# A nanobody against a Streptomyces HEAT repeat domain-containing protein

Target, a HEAT repeat domain-containing protein from unclassified Streptomyces (possibly a single domain): MRDGDLLPEITRALLSLAEAPDADVRGEAAAALAGSPDRTPAVADALAVLLGEDNQLVRLEAAYGLALRDDPRTAEAIERVGPLGDGFEHDPRVDGLWRWRWRNGNSPGE

Starting nanobody, numbered sequentially along the chain: QVQLVETGGGLVQPGGSLRLSCTASGFTLGDYVTTWYRQAPGKQRELVAVILRRTSAANYTDSVRGRFTISRDNTKNMVYLQMNSLKPEDTAVYYCNVQLSDSWGQGTQVTVSS

Predicted complex (target, then binder):
């Protein structure tokens, strides 16, 4: 039995937590979904919904997760994160978004 | 080397309780979403419970909801599965794992005999 067969069960559990009433729980679920090896559209769609969260760090997780999937919504996602303050110079998520933009230097809407 | 160790299994009567423990060597469990799985003889491994990192918010498969509780103690680098109201169908080898890991422990056997 391969661990990939368990992935849909884990994804369903995390997607449910991403809709929890507690915003902190939704944010942690966002981080778990972003880092998941599940590359199905259900995860990408959930990350796109999470771009609407009030918490900028949750929006950053969602954008990073879309970038890891090379999702066509990534350019818009970066705009939805908004300006980041000091302290993000070496954030691996920010580095990942910059790397994505470098690879997609003529991205739509840029 | 990275290892996961499950303990706390045993033989118990229906309606009884057991507490399983999951610990890791070589890394901090509290940095990961942690899951419990189980595999009954002749069946596929299935999800039992999941716990998030900071909030410790949890979700469960329907067959155990209300009877099992996943929890963590980061000071001990441990995740637990409290199993109450055990039924014969809970008989399985139980495994813990972290999200994205190919590392599995040997598991711990839970036997609920009528």
């Amino acid at each position: 039995m391969r661990d990939g067969d368990l992935l849909p069960e884990i994804t369903r559990a995390l997607l449910s937590l991403a809709e929890a009433p507690d915003a902190d729980v939704r944010g942690e679920a966002a981080a778990a979904l972003a880092g998941s090896p599940d590359r199905t559209p259900a995860v990408a769609d959930a990350l796109a919904v999470l771009l609407g969260e009030d918490n900028q760090l949750v929006r950053l997780e969602a954008a990073y997760g879309l970038a890891l999937r090379d999702d066509p919504r990534t350019a818009e996602a970066i705009e939805r994160v908004g300006p980041l303050g000091d302290g993000f110079e070496h954030d691996p998520r920010v580095d990942g978004l910059w790397r994505w933009r470098w690879r997609n230097g003529n991205s739509p809407g840029e | 080397q990275v290892q996961l160790v499950e303990t706390g299994g045993g033989l118990v009567q229906p309606g009884g309780s057991l507490r399983l423990s999951c610990t890791a060597s070589g890394f901090t469990l509290g940095d990961y979403v942690t899951t419990w799985y189980r595999q009954a003889p002749g069946k596929q491994r299935e999800l039992v419970a999941v716990i998030l990192r900071r909030t410790s918010a949890a979700n469960y498969t329907d067959s155990v909801r209300g009877r099992f509780t996943i929890s963590r103690d980061n000071t001990k680098n441990m995740v637990y599965l409290q199993m109450n109201s055990l039924k014969p169908e809970d008989t399985a080898v139980y495994y813990c794992n972290v999200q994205l890991s190919d590392s599995w422990g040997q598991g711990t056997q839970v036997t609920v005999s009528s």

Every structure and binding outcome here comes from computation rather than experiment.

## Step 1: Arg54→Asn

What does Arg54→Asn, in the binder's CDR2, do to the starting design?

Result: Predicted binding is unchanged, and the starting design remains the running best. Arg54 rests against target Glu28 and shares a backbone hydrogen bond with it. Asn keeps both contacts and adds another hydrogen bond to Glu28, with no evident benefit. The positive charge appears dispensable despite the acidic neighbor.

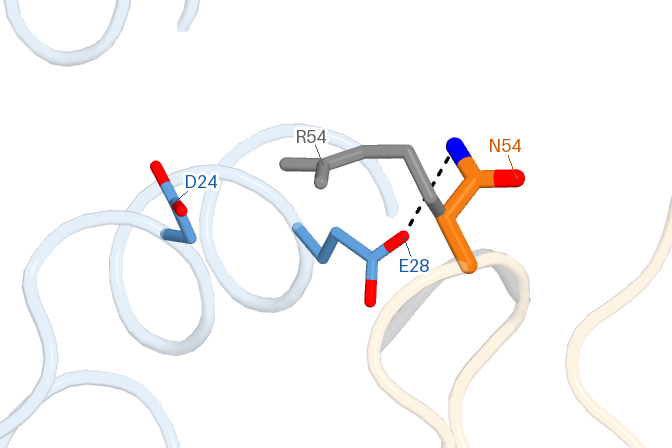
Arg54→Asn near target Asp24 and Glu28, with the old side chain in gray, the new one in orange and target residues in blue. Throughout, dashed lines are the polar contacts of just the one model drawn; only those that persist from model to model count as bonds in the text.

## Step 2: Leu52→Pro

How does the binder fare with Leu52→Pro, also in CDR2?

Result: The variant underperforms badly in silico and is dropped. Leu52 lies against Leu17 and Glu28 on the target's helices, whereas the Pro variant cannot be placed reliably on the target. Proline has less reach and restricts the backbone, and either property could spoil the fit.

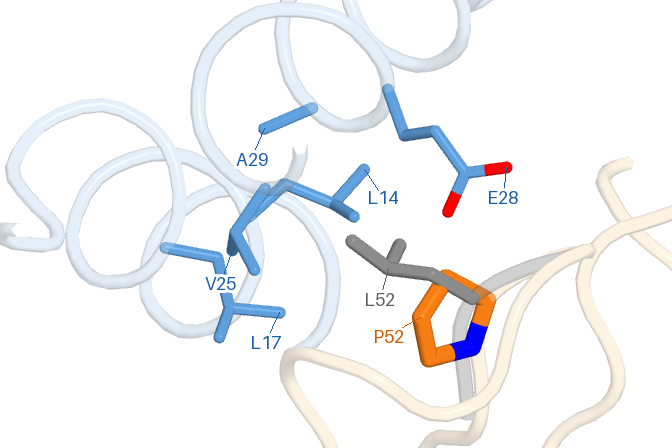
Leu52→Pro overlaid on the running best's pose, with target Leu17, Glu28 and their neighbors.

## Step 3: Val50→Ser

What follows from Val50→Ser, at the beginning of the binder's CDR2?

Result: The replacement is predicted to be very harmful, so Val stays. Val50 only grazes target Ala13, yet with Ser no dependable binding arrangement emerges. So faint a contact hardly explains the loss. Valine may support the surrounding binder residues in a way that small, polar serine cannot.

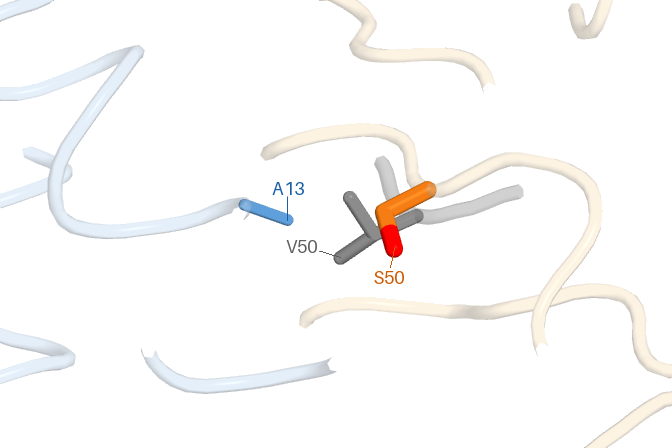
Val50→Ser beside target Ala13.

## Step 4: Ala57→Arg

How does Ala57→Arg in the binder's CDR2 compare with the running best?

Result: It comes out far behind in the prediction and is discarded. Both Ala and Arg contact target Val25, but the neighboring contacts change. Binder Arg54 loses its backbone hydrogen bond to Glu28, and binder Thr55 leaves Asp24 and Val25. Binder Arg53 gains a salt bridge with target Glu61. The long, charged side chain may shift the loop from a position that compact alanine allows.

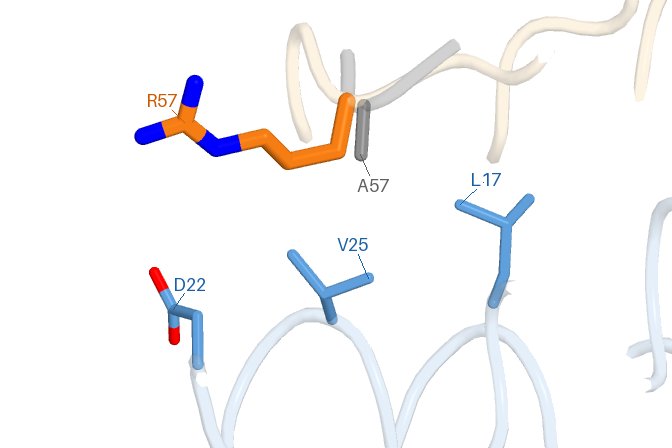
Ala57→Arg with target Leu17, Asp22 and Val25.

## Step 5: Arg54→Lys

What is the effect of Arg54→Lys in the binder's CDR2?

Result: The replacement is predicted to be harmless but no improvement, so Arg is retained. Lys preserves the backbone hydrogen bond with target Glu28 while giving up the packing against it. That packing therefore seems to contribute little.

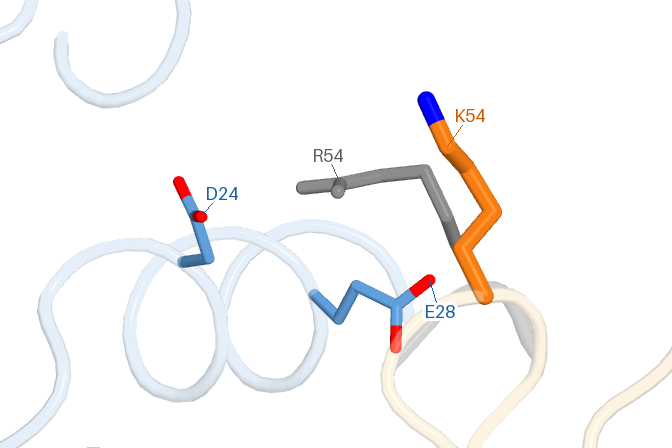
Arg54→Lys near target Asp24 and Glu28.

## Step 6: Ala58→Ile

Where does Ala58→Ile, in the binder's CDR2, leave the design?

Result: Predicted binding is sharply reduced, and the running best stands. Ala and Ile each just brush target Leu17, so the contacts do not account for the drop. One possibility is that the larger, branched side chain disturbs the binder's own local structure.

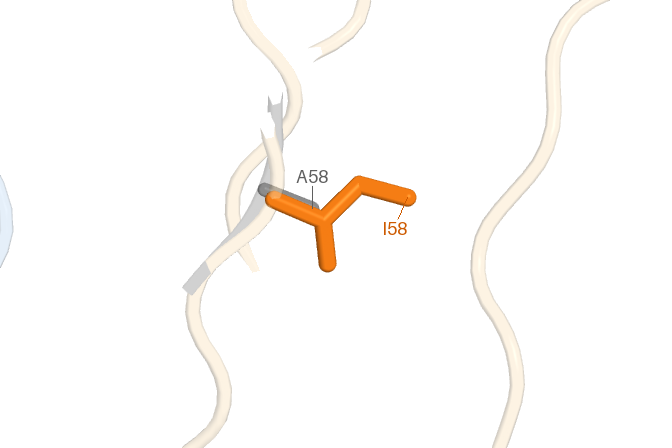
Ala58→Ile, with no target residue near enough to be drawn.

## Step 7: Arg54→Asp

What happens when Arg54→Asp reverses a charge in the binder's CDR2?

Result: The variant ties with the running best in silico and is not adopted. Asp puts a negative charge near target Glu28, normally an unfavorable pairing, but keeps the backbone hydrogen bond and the packing. Arg, Asn, Lys and Asp all fare alike here and all retain that bond, suggesting that the side chain's identity matters little.

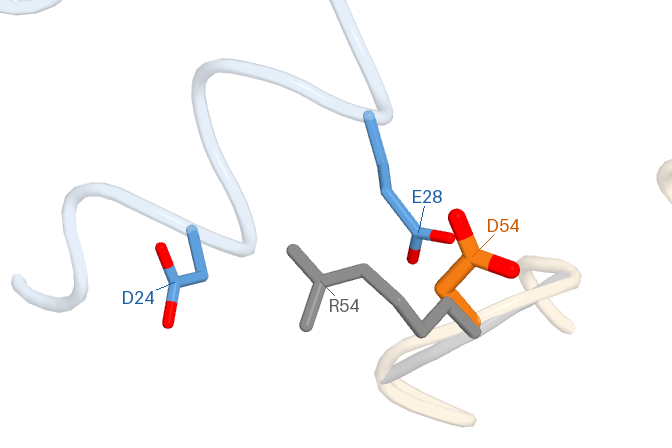
Arg54→Asp near target Asp24 and Glu28.

## Step 8: Asp102→Gly

How does the design respond to Asp102→Gly in the binder's CDR3?

Result: Predicted binding stays about the same, and Asp is kept. Asp102 makes only a glancing contact with target Asp3, and Gly makes an equally faint one with target Arg2. Removing the side chain probably costs little because it sits at the rim of the interface.

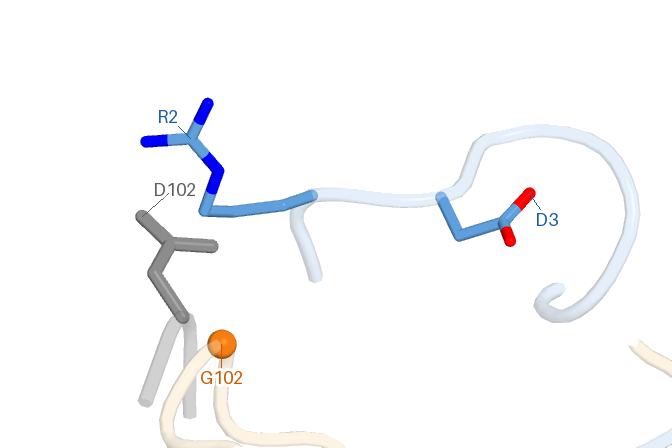
Asp102→Gly with target Arg2 and Asp3.

## Step 9: Leu52→Arg

What does the prediction make of Leu52→Arg in the binder's CDR2?

Result: This replacement is predicted to impair binding severely and is set aside. Leucine's contacts with target Leu17 and Glu28 give way to a complex too uncertain to interpret. Arg might in principle pair with Glu28, but a long, charged group probably fits poorly beside nonpolar Leu17. As with Pro, a change in size and shape may be the problem.

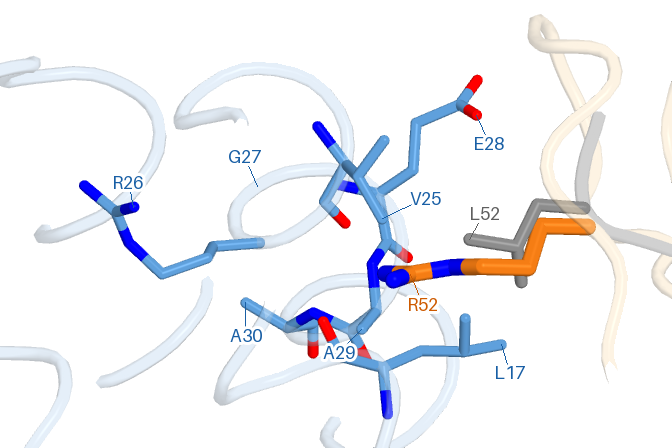
Leu52→Arg overlaid on the running best's pose, with target Leu17 and the stretch from Val25 to Ala30.

## Step 10: Ser101→Asn

How does Ser101→Asn in the binder's CDR3 perform?

Result: The two designs come out level in the prediction, so Ser remains. A marginal contact with target Asp3 becomes a marginal one with target Arg2, and the binder's framework Trp104 also comes to rest on Arg2. Like position 102, this seems to be a peripheral site with room for variation.

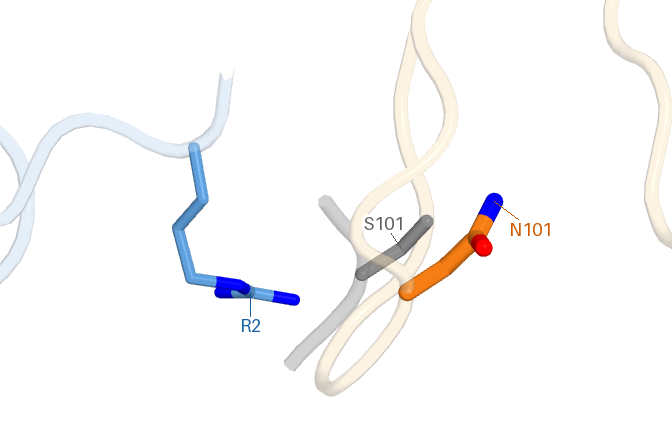
Ser101→Asn beside target Arg2.

## Step 11: Leu52→Ile

What comes of exchanging isomers with Leu52→Ile in the binder's CDR2?

Result: Ile underperforms in silico, though less severely than Pro or Arg, and Leu stays. Ile still contacts target Glu28 but trades Leu17 for Val25. Binder Arg54 loses its backbone bond to Glu28, and binder Thr55 loses its packing on Asp24 and Val25. Being nonpolar is apparently not enough. Leucine branches farther from the backbone, which may give it the shape needed to reach target Leu17.

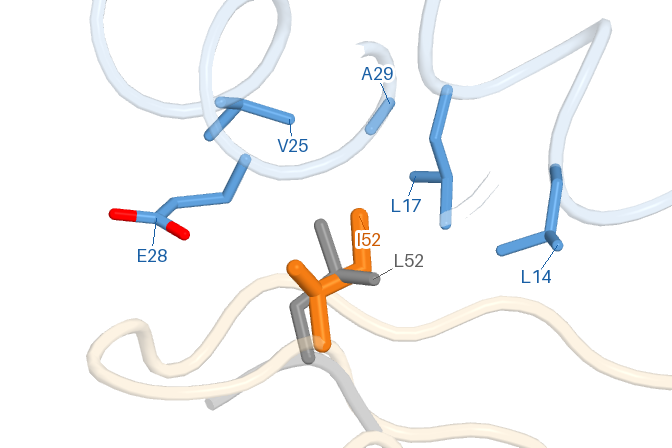
Leu52→Ile among target Leu14, Leu17, Val25, Glu28 and Ala29.

## Step 12: Leu100→Asn

What is the effect of Leu100→Asn in the binder's CDR3?

Result: Predicted binding is improved, and this variant becomes the running best. Leu100 lies against Ser36 and Pro37 in a target loop, whereas Asn hydrogen-bonds to the backbone of target Gly35, at the end of the preceding helix. An amide may suit the available backbone groups there better than a hydrocarbon does.

The gain comes even though binder Arg54 and Thr55 lose the same contacts as in steps 4 and 11. Those losses alone are thus unlikely to explain the earlier declines.

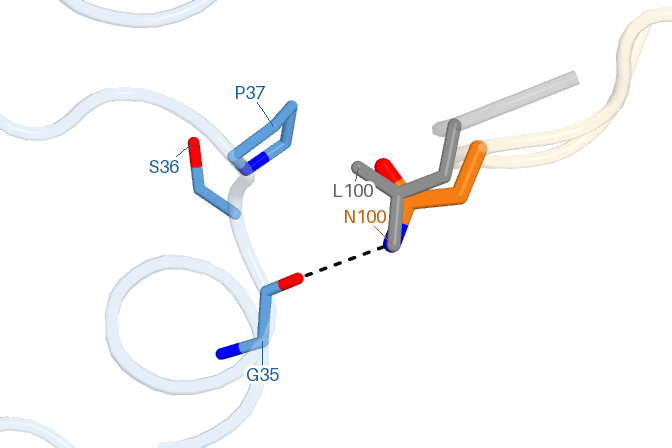
Leu100→Asn with target Gly35, Ser36 and Pro37.

## Step 13: Asn100→Ser

How does Asn100→Ser in the binder's CDR3 compare with the running best?

Result: Ser comes out behind in the prediction, so Asn is carried forward. The hydrogen bond to target Gly35 disappears, leaving only a light touch on target Pro37, while binder Arg54 regains its packing on Glu28. Serine is polar but probably too short. Of the three residues tried here, Asn seems to combine polarity and reach best.

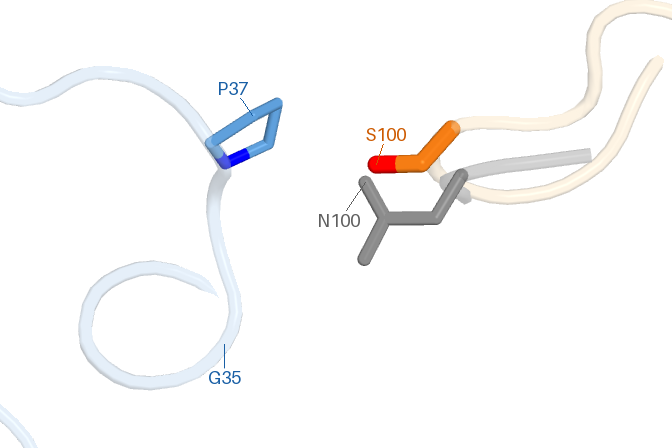
Asn100→Ser with target Gly35 and Pro37.

## Step 14: Ala58→Trp

What does Ala58→Trp in the binder's CDR2 do to the design?

Result: The replacement is predicted to be strongly harmful and is not kept. Trp, like Ala, scarcely meets target Leu17, and the adjacent binder Asn59 loses its hydrogen bond to the backbone of target Ala13. In the binder's framework, Trp104 gains contact with Arg2, and Glu46 is no longer close to the like-charged Glu9. Since Ile also fares poorly, bulk at position 58 may distort the binder without adding useful contact.

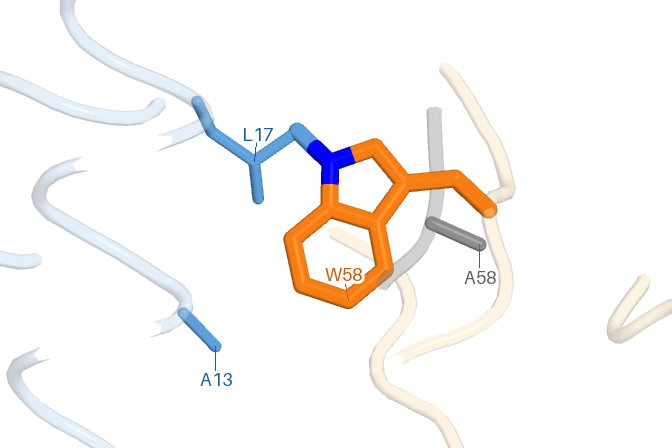
Ala58→Trp with target Ala13 and Leu17.

## Step 15: Gln99→Leu

How does the binder fare with Gln99→Leu in CDR3?

Result: The variant outperforms the running best in silico and takes its place. Gln99 rests on target Ala32 and hydrogen-bonds to its backbone, while Leu lies against target Ile10 instead. Leu plausibly extends the nonpolar contact that the binder's framework Tyr37 already makes with this helix.

Other contacts shift too. Binder Arg54 recovers its backbone bond to Glu28, and Thr55 returns to Asp24 and Val25. Binder Leu52 loses contact with Ala29, Arg53 loses a salt bridge to Glu28, and Asn100 loses its bond to Gly35. The gain therefore cannot be assigned to the Ile10 contact alone.

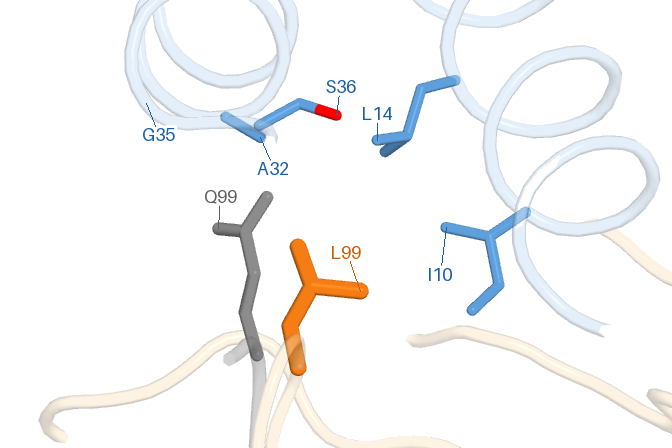
Gln99→Leu among target Ile10, Leu14, Ala32, Gly35 and Ser36.

## Step 16: Gly30→Ser

What follows from Gly30→Ser in the binder's CDR1?

Result: Predicted binding is essentially unchanged, and Gly is retained. Neither residue makes a lasting contact with the target, which probably explains the indifference. Elsewhere, binder Arg53 gains a backbone hydrogen bond with Glu28 and binder Asn100 loses its packing on Pro37, with no net effect.

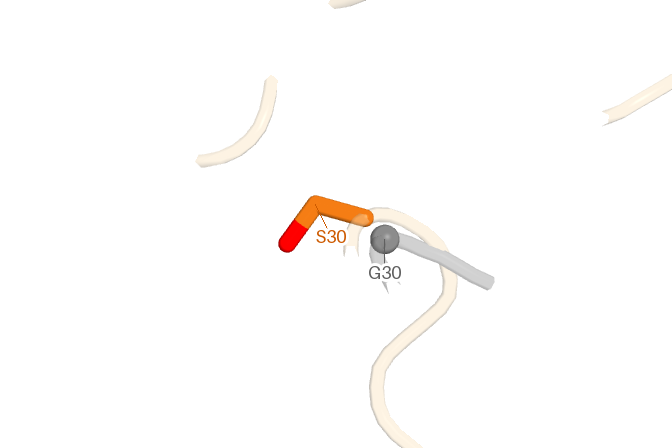
Gly30→Ser, with no target residue near enough to be drawn.

## The best design

The best design overall comes from step 15 and carries Gln99→Leu/Leu100→Asn. It comes out far ahead of the starting design in the prediction, and its interface is modelled with confidence.

Final sequence: QVQLVETGGGLVQPGGSLRLSCTASGFTLGDYVTTWYRQAPGKQRELVAVILRRTSAANYTDSVRGRFTISRDNTKNMVYLQMNSLKPEDTAVYYCNVLNSDSWGQGTQVTVSS

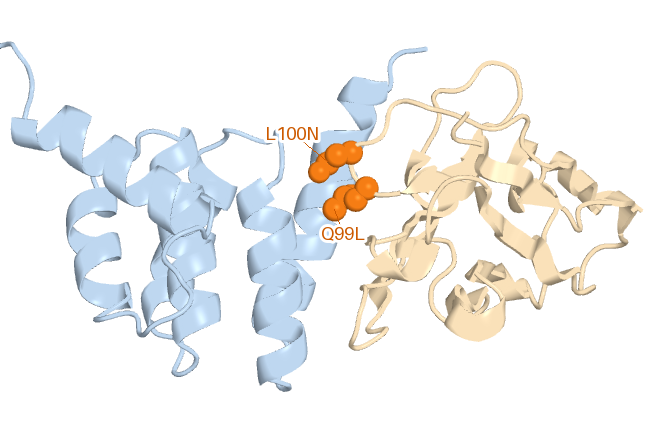
The whole final complex, with the target in pale blue, the binder in pale orange and the side chains of Gln99→Leu/Leu100→Asn as orange spheres.

## What this target wants from a binder

In CDR2, the predictions favor Leu at position 52 against target Leu17 and Glu28, Val at 50, and small Ala at 57 and 58. Binder Thr55 hydrogen-bonds to Glu28 and Asn59 to the backbone of Ala13, though neither is varied here.

In CDR3, they favor nonpolar Leu at 99, facing target Ile10, and Asn at 100, beside the target's Ser36–Pro37 loop. Asn100 contacts Pro37 in the final model, so its earlier bond to Gly35 is not a fixed requirement.

The binder's framework also carries part of the modelled interface, although its contribution is untested. Tyr37, Arg45, Leu47 and Trp104 cover target Leu6 and Ile10 between them. Arg45 forms a salt bridge with Asp3, Trp104 hydrogen-bonds to Asp3, and Gln44 hydrogen-bonds to Asp5.

Binder positions 30, 54, 101 and 102 tolerate the replacements tried but gain nothing from them. The predictions argue against Pro, Arg or even Ile at 52, Ser at 50 or 100, Arg at 57, and bulky side chains at 58.